User: Which surface of the target does this binder cover? The target is 7,8-dihydroneopterin aldolase from Triticeae: MAGHGEEEPPTTGKVGGDKLILRGLQFHGFHGVKQEEKTLGQKFVIDVDAWMDLAAAGDSDDISHTVSYSDIYRIAKGVVEGPSHNLLESVAQSIANTTLLKFPQISAVRVKVGKPHVAVQGVVDYLGVEILRHRKA

The starting minibinder is: GEEKSYEFNITLKSGKKFYVKFFVEGDEPEAFAFDIESKLPGPAEYKSGEEPWLPETPELSEEEKEEIKRKIRELAEEVLRLQ

Folding the sequences together gives this model.
């Protein structure tokens, strides 16, 4: 679906409705189980989707009626440039949890955490995880 | 604009330890505080001009939450002096 097409409007679940989109966030971090990953670090690439109702912001043109892209960017930056995690799953979960906990307006978050080809030989140019977390009481 | 970072370790009265990283560009520091034991679901956050925010957690008492916030504000002032 190359990010376009005849996708029907979501009418049931929260995922699939309005969302904020961040793609290709790059940070240097020290995540991994290997010692060289912990000492030398590498580039990590982050994507985030955050589902929330955007109608109010669209009507008002007021940033206080939405969640700023900068706020989500800062969460990702803080986690990835923070203390080392052993697993990409843990990095992704921290970003998702923090986003959901900080912004009650967000109903679900998808986070993709990847390592570009610099850390991989051969034909594999990208490794990563992608998680989806829903707001739950 | 050049971004600088500053790192601190803080120890609460209870003995719990946090790692705090500030990012500063200009005179508006932002920070994240991580529980070293990784008991929090995510970091606490601070943005210049706003109250520090902490994720809801049963792992911290109200006194501990206020102590973290106070220490972050104090460190923010110190970071600005280092600029």
């Amino acid at each position: 679906m190359a990010g376009h097409g005849e996708e029907e409007p979501p009418t049931t679940g929260k995922v699939g409705g309005d969302k904020l989109i961040l793609r290709g966030l790059q940070f240097h971090g020290f995540h991994g189980v290997k010692q060289e990953e912990k000492t030398l670090g590498q580039k990590f690439v982050i994507d985030v989707d955050a589902w929330m109702d955007l109608a109010a912001a669209g009507d008002s043109d007021d940033i206080s009626h939405t969640v700023s892209y900068s706020d989500i960017y800062r969460i990702a930056k803080g986690v990835v440039e923070g203390p080392s995690h052993n697993l990409l799953e843990s990095v992704a979960q921290s970003i998702a949890n923090t986003t959901l906990l900080k912004f009650p307006q967000i109903s679900a978050v998808r986070v993709k955490v990847g390592k570009p080809h610099v850390a991989v030989q051969g034909v594999v140019d990208y490794l990563g995880v992608e998680i989806l977390r829903h707001r739950k009481a | 604009g050049e971004e600088k970072s500053y790192e601190f370790n803080i120890t609460l009265k209870s003995g719990k330890k946090f790692y705090v990283k500030f990012f500063v560009e200009g005179d508006e520091p932002e920070a994240f505080a991580f529980d070293i034991e990784s008991k929090l679901p995510g970091p606490a956050e601070y943005k210049s001009g706003e109250e520090p925010w902490l994720p809801e957690t049963p792992e911290l008492s109200e006194e501990e939450k206020e102590e973290i916030k106070r220490k972050i504000r104090e460190l923010a002032e110190e970071v600005l002096r280092l600029q």

Model: It covers two helical stretches, around R74 to E81 and T98 to K102, and the loop between them at P83. All structures and binding effects here are a model's plausible guesses, not measurements.

User: The first trial edits the binder with F34->P and K47->Q. F34 rests on target V79, G82 and P83, while K47 pairs with D71 beside R74. What happens?

Model: A large loss is predicted, with no reliable placement of the binder. Proline lacks a backbone NH and may disrupt the strand, while glutamine cannot form the salt bridge.

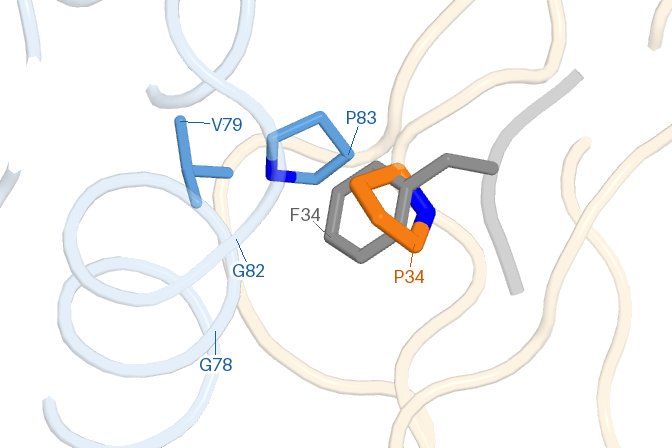
F34->P near target V79, G82 and P83, with the old side chain gray, the new one orange and target residues blue. These views use one predicted model apiece and draw its polar contacts as dashes; the description keeps to bonds found in a majority of the models.

User: What about P41->E, E45->R and K47->R? P41 touches target L101, E45 pairs with K102, and K47 with D71.

Model: The calculation strongly disfavors them and finds no dependable complex. Arginine at 45 may repel K102, and glutamate suits nonpolar L101 poorly.

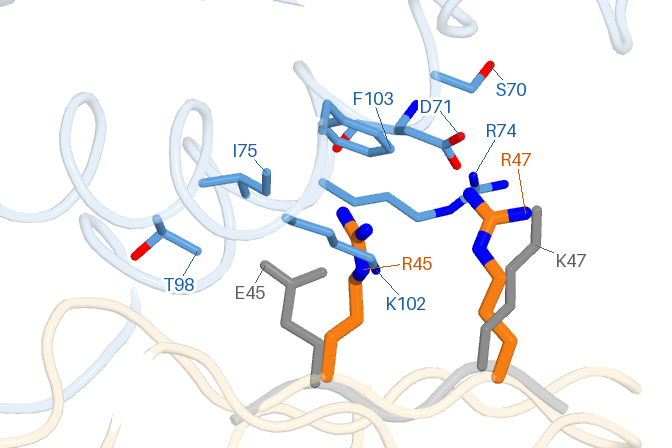
E45->R and K47->R near target D71, R74 and K102.

User: And E3->Y with K47->D? The old residues form salt bridges to target K77 and D71, respectively.

Model: They are predicted to weaken binding, and the pose becomes uncertain. Neither replacement can keep its salt bridge, and aspartate may repel D71.

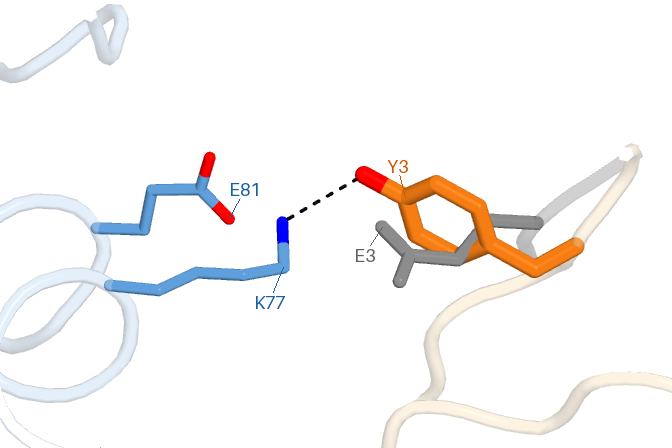
E3->Y near target K77 and E81.

User: Next come F23->R, P41->G and P43->D. F23 lies against target K77 and E81, P41 against L101, and P43 against V79 and T98.

Model: Expect a much weaker binder, without a settled pose. All three edits remove nonpolar rings, and losing the prolines probably loosens the loop.

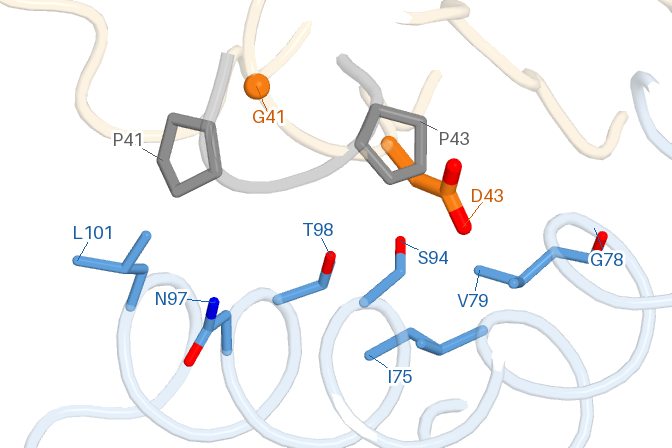
P41->G and P43->D near target V79, T98 and L101.

User: How do Y19->F, P29->I and E45->T fare? Y19 touches target P83, P29 has no lasting contact, and E45 pairs with K102.

Model: They give a predicted gain, and this becomes the parent sequence. F19 still touches P83, T45 hydrogen-bonds to K102, and the P41 backbone gains a hydrogen bond to target N97. I29 stays off the interface. Isoleucine and threonine both suit strands, which may help, but no edit is isolated.

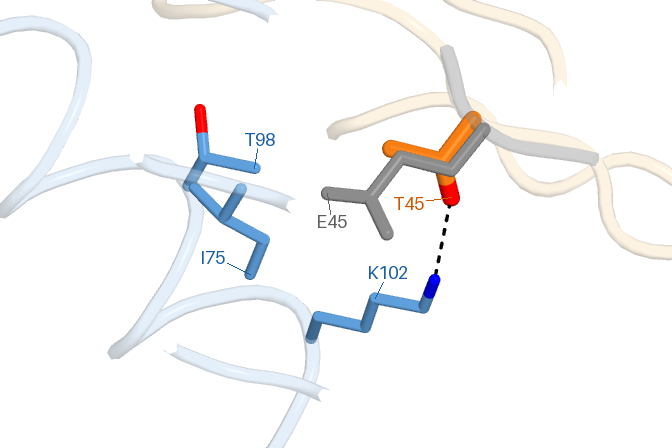
E45->T near target I75, T98 and K102.

User: What of F19->V, E30->M and P41->M? F19 touches target P83, E30 pairs with R74, and P41 meets N97 and L101.

Model: They are predicted to be very damaging, leaving no trustworthy pose. Valine may fall short of P83, and methionine supplies neither a polar partner for R74 nor proline's rigidity.

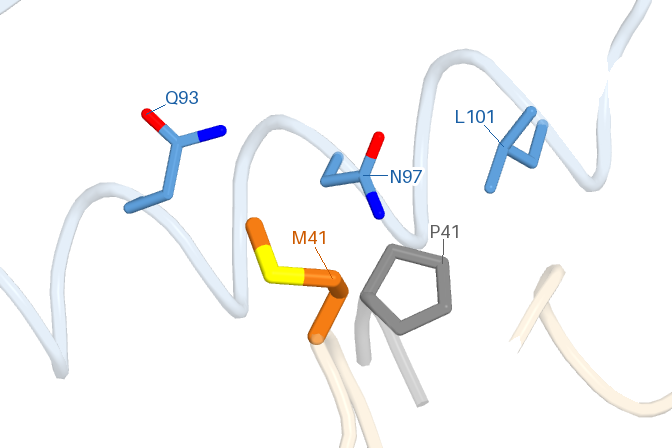
P41->M near target Q93, N97 and L101.

User: Consider P43->L and T57->I. P43 sits against target V79 and T98, and T57 makes no steady contact.

Model: The calculation disfavors this pair. Neither new residue keeps hold of the target, and the binder shifts. Its E3 loses the bridge to K77, and its K21 the hydrogen bond to E81's backbone. Leucine may not fit where compact proline does.

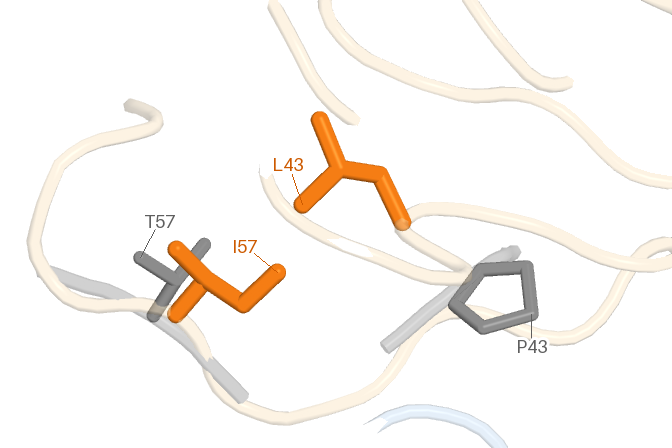
P43->L and T57->I on the binder.

User: And T45->E with W53->D? T45 hydrogen-bonds to target K102, and W53 covers L101 and K102.

Model: The prediction is a large loss, with the binder's position unresolved. The starting design accommodates E45, so suspicion falls on replacing the broad tryptophan ring with a small charged group.

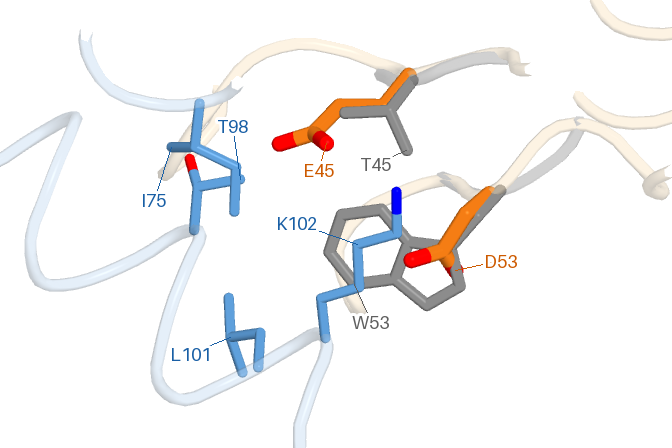
W53->D and T45->E near target T98, L101 and K102.

User: Another trial has P41->E, G42->T and W53->V. P41 meets target N97 and L101, G42 grazes S94 and T98, and W53 covers L101 and K102.

Model: Binding is predicted to weaken sharply, and no convincing complex forms. Threonine may crowd the loop, while the other edits strip nonpolar surface from around L101.

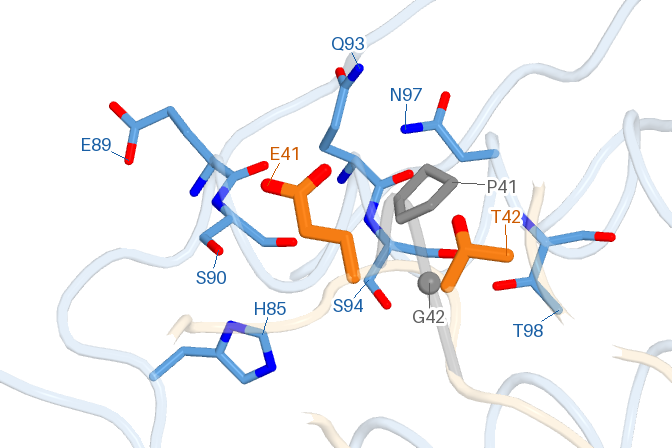
P41->E and G42->T near target S94, N97 and T98.

User: What do S5->V and E30->H do? S5 has no steady contact, and E30 lies against target R74 in a salt bridge.

Model: They bring a large predicted gain, making a new parent sequence. H30 hydrogen-bonds to R74 and lies against it, and P41 settles closer onto N97. Histidine's flat ring may suit arginine's flat tip, though V5 could also help by stabilizing its strand away from the target.

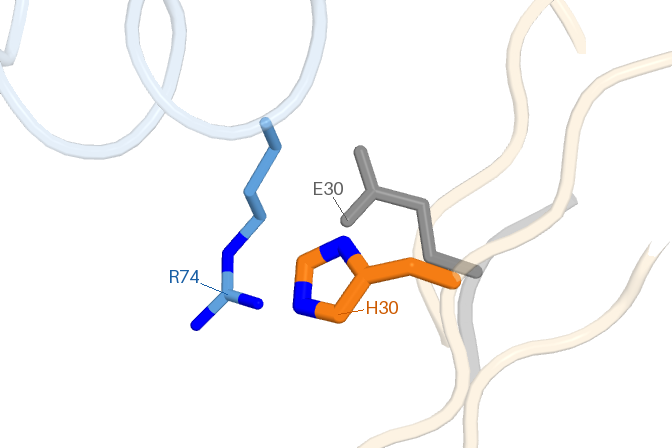
E30->H near target R74.

User: How about F34->T and P43->V? F34 touches target G82 and P83, and P43 touches V79 and T98.

Model: This is expected to be a weaker binder. T34 retains only P83, while V43 touches V79 and hydrogen-bonds through its backbone to T98. Binder K21 now forms a salt bridge with E81. The new bonds may not repay the loss of proline's rigidity.

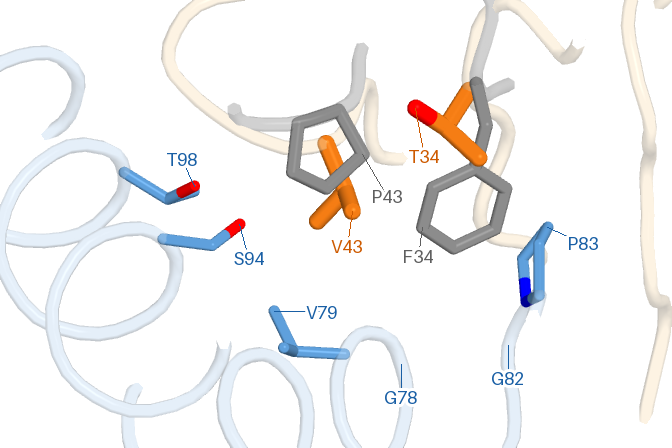
P43->V and F34->T near target V79, P83 and T98.

User: And P41->N with P43->V? The first proline meets target N97 and L101, the second V79 and T98.

Model: The pair is heavily disfavored by the calculation. N41 keeps L101 but loses N97, and V43 has only its backbone bond to T98. The prolines probably hold this loop in a shape that fits the target.

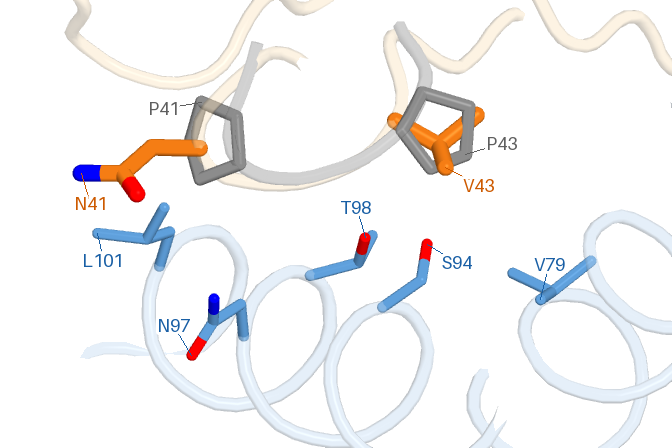
P41->N and P43->V near target V79, N97, T98 and L101.

User: What about A33->L and K39->Y? Neither old residue steadily touches the target.

Model: A large loss is predicted. Neither replacement makes lasting contact, and P41 no longer presses against N97. The contacts do not explain so large an effect.

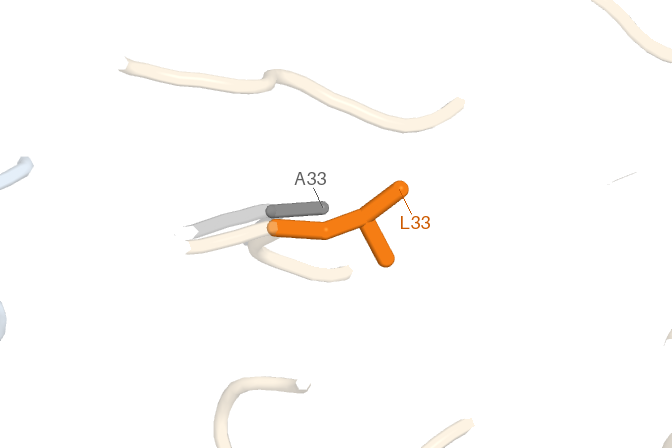
A33->L on the binder.

User: Then H30->Q and P43->V? H30 hydrogen-bonds to target R74 and rests against it, and P43 touches V79 and T98.

Model: They are predicted to weaken binding greatly, with no credible pose. The other P43->V variants keep a pose, so losing the histidine ring probably adds to the damage.

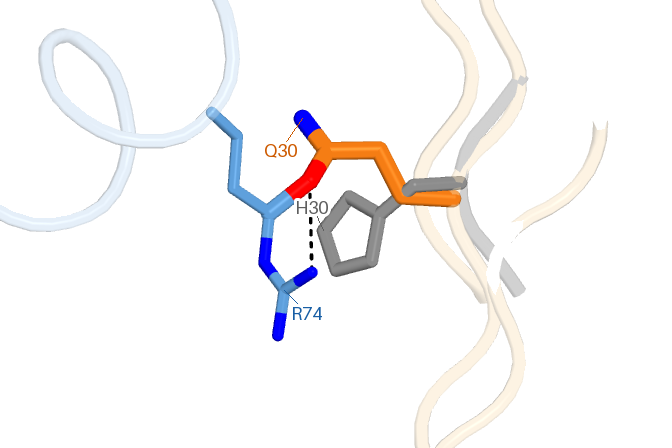
H30->Q near target R74.

User: What comes of F34->T with E78->K? F34 touches target G82 and P83, while binder E78 sits in a helix without steady target contact.

Model: These are predicted to be advantageous and enter the parent sequence. T34 keeps P83, and K78 stays off the interface. Binder F19 reaches G82, F23 moves from E81 to R74, and K21 trades its backbone bond to E81 for a salt bridge. Smaller threonine may let the sheet resettle. The contrast with the earlier F34->T trial suggests P43->V is harmful there, although K78 may contribute here.

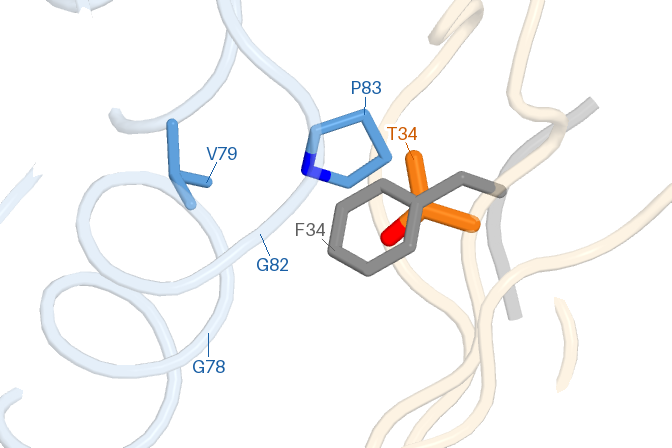
F34->T near target G82 and P83.

User: And E3->A with W53->Y? E3 pairs with target K77, and W53 covers T98, L101 and K102.

Model: A far weaker binder is expected, with no clear placement. Alanine cannot form the salt bridge, and tyrosine may cover too little of the helix.

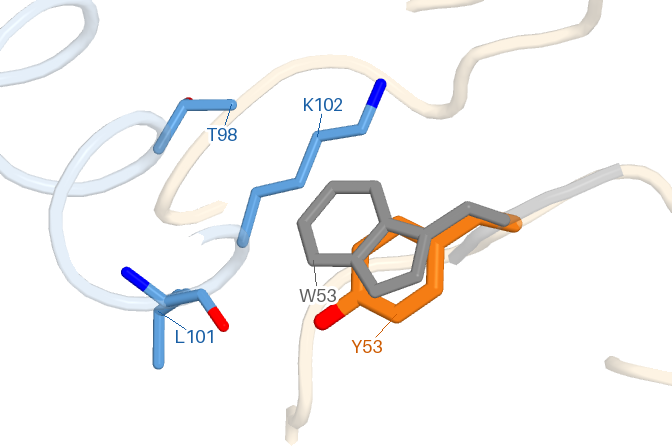
W53->Y near target T98, L101 and K102.

User: Which design is best overall?

Model: The one carrying S5->V, Y19->F, P29->I, E30->H, F34->T, E45->T and E78->K, a large predicted gain over the start: GEEKVYEFNITLKSGKKFFVKFFVEGDEIHAFATDIESKLPGPATYKSGEEPWLPETPELSEEEKEEIKRKIRELAEKVLRLQ

Its interface is confidently modelled. Binder E25 now pairs with target R74, and K39 lies along P83, S84 and H85.

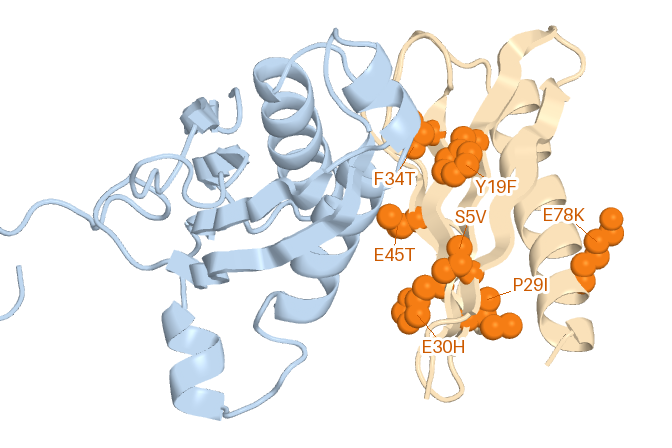
The final complex, with the target pale blue, the binder pale orange and the changed side chains as orange spheres.

User: What does this target want from a binder?

Model: The predictions favor rigid, nonpolar contact with target V79, T98 and L101, supplied by binder P41, P43 and W53, with P55 alongside. Against the R74 to P83 stretch, they favor aromatic rings at binder positions 19, 23 and 32, histidine at 30, and room for threonine at 34. Polar partners complete the fit: binder E3 for K77, K21 for E81, E25 for R74 and T45 for K102.

They argue against replacing the loop prolines, shrinking W53, putting proline at strand position 34, or placing like charges opposite target D71 and K102. Since the edits come in groups, each single-position preference remains an inference.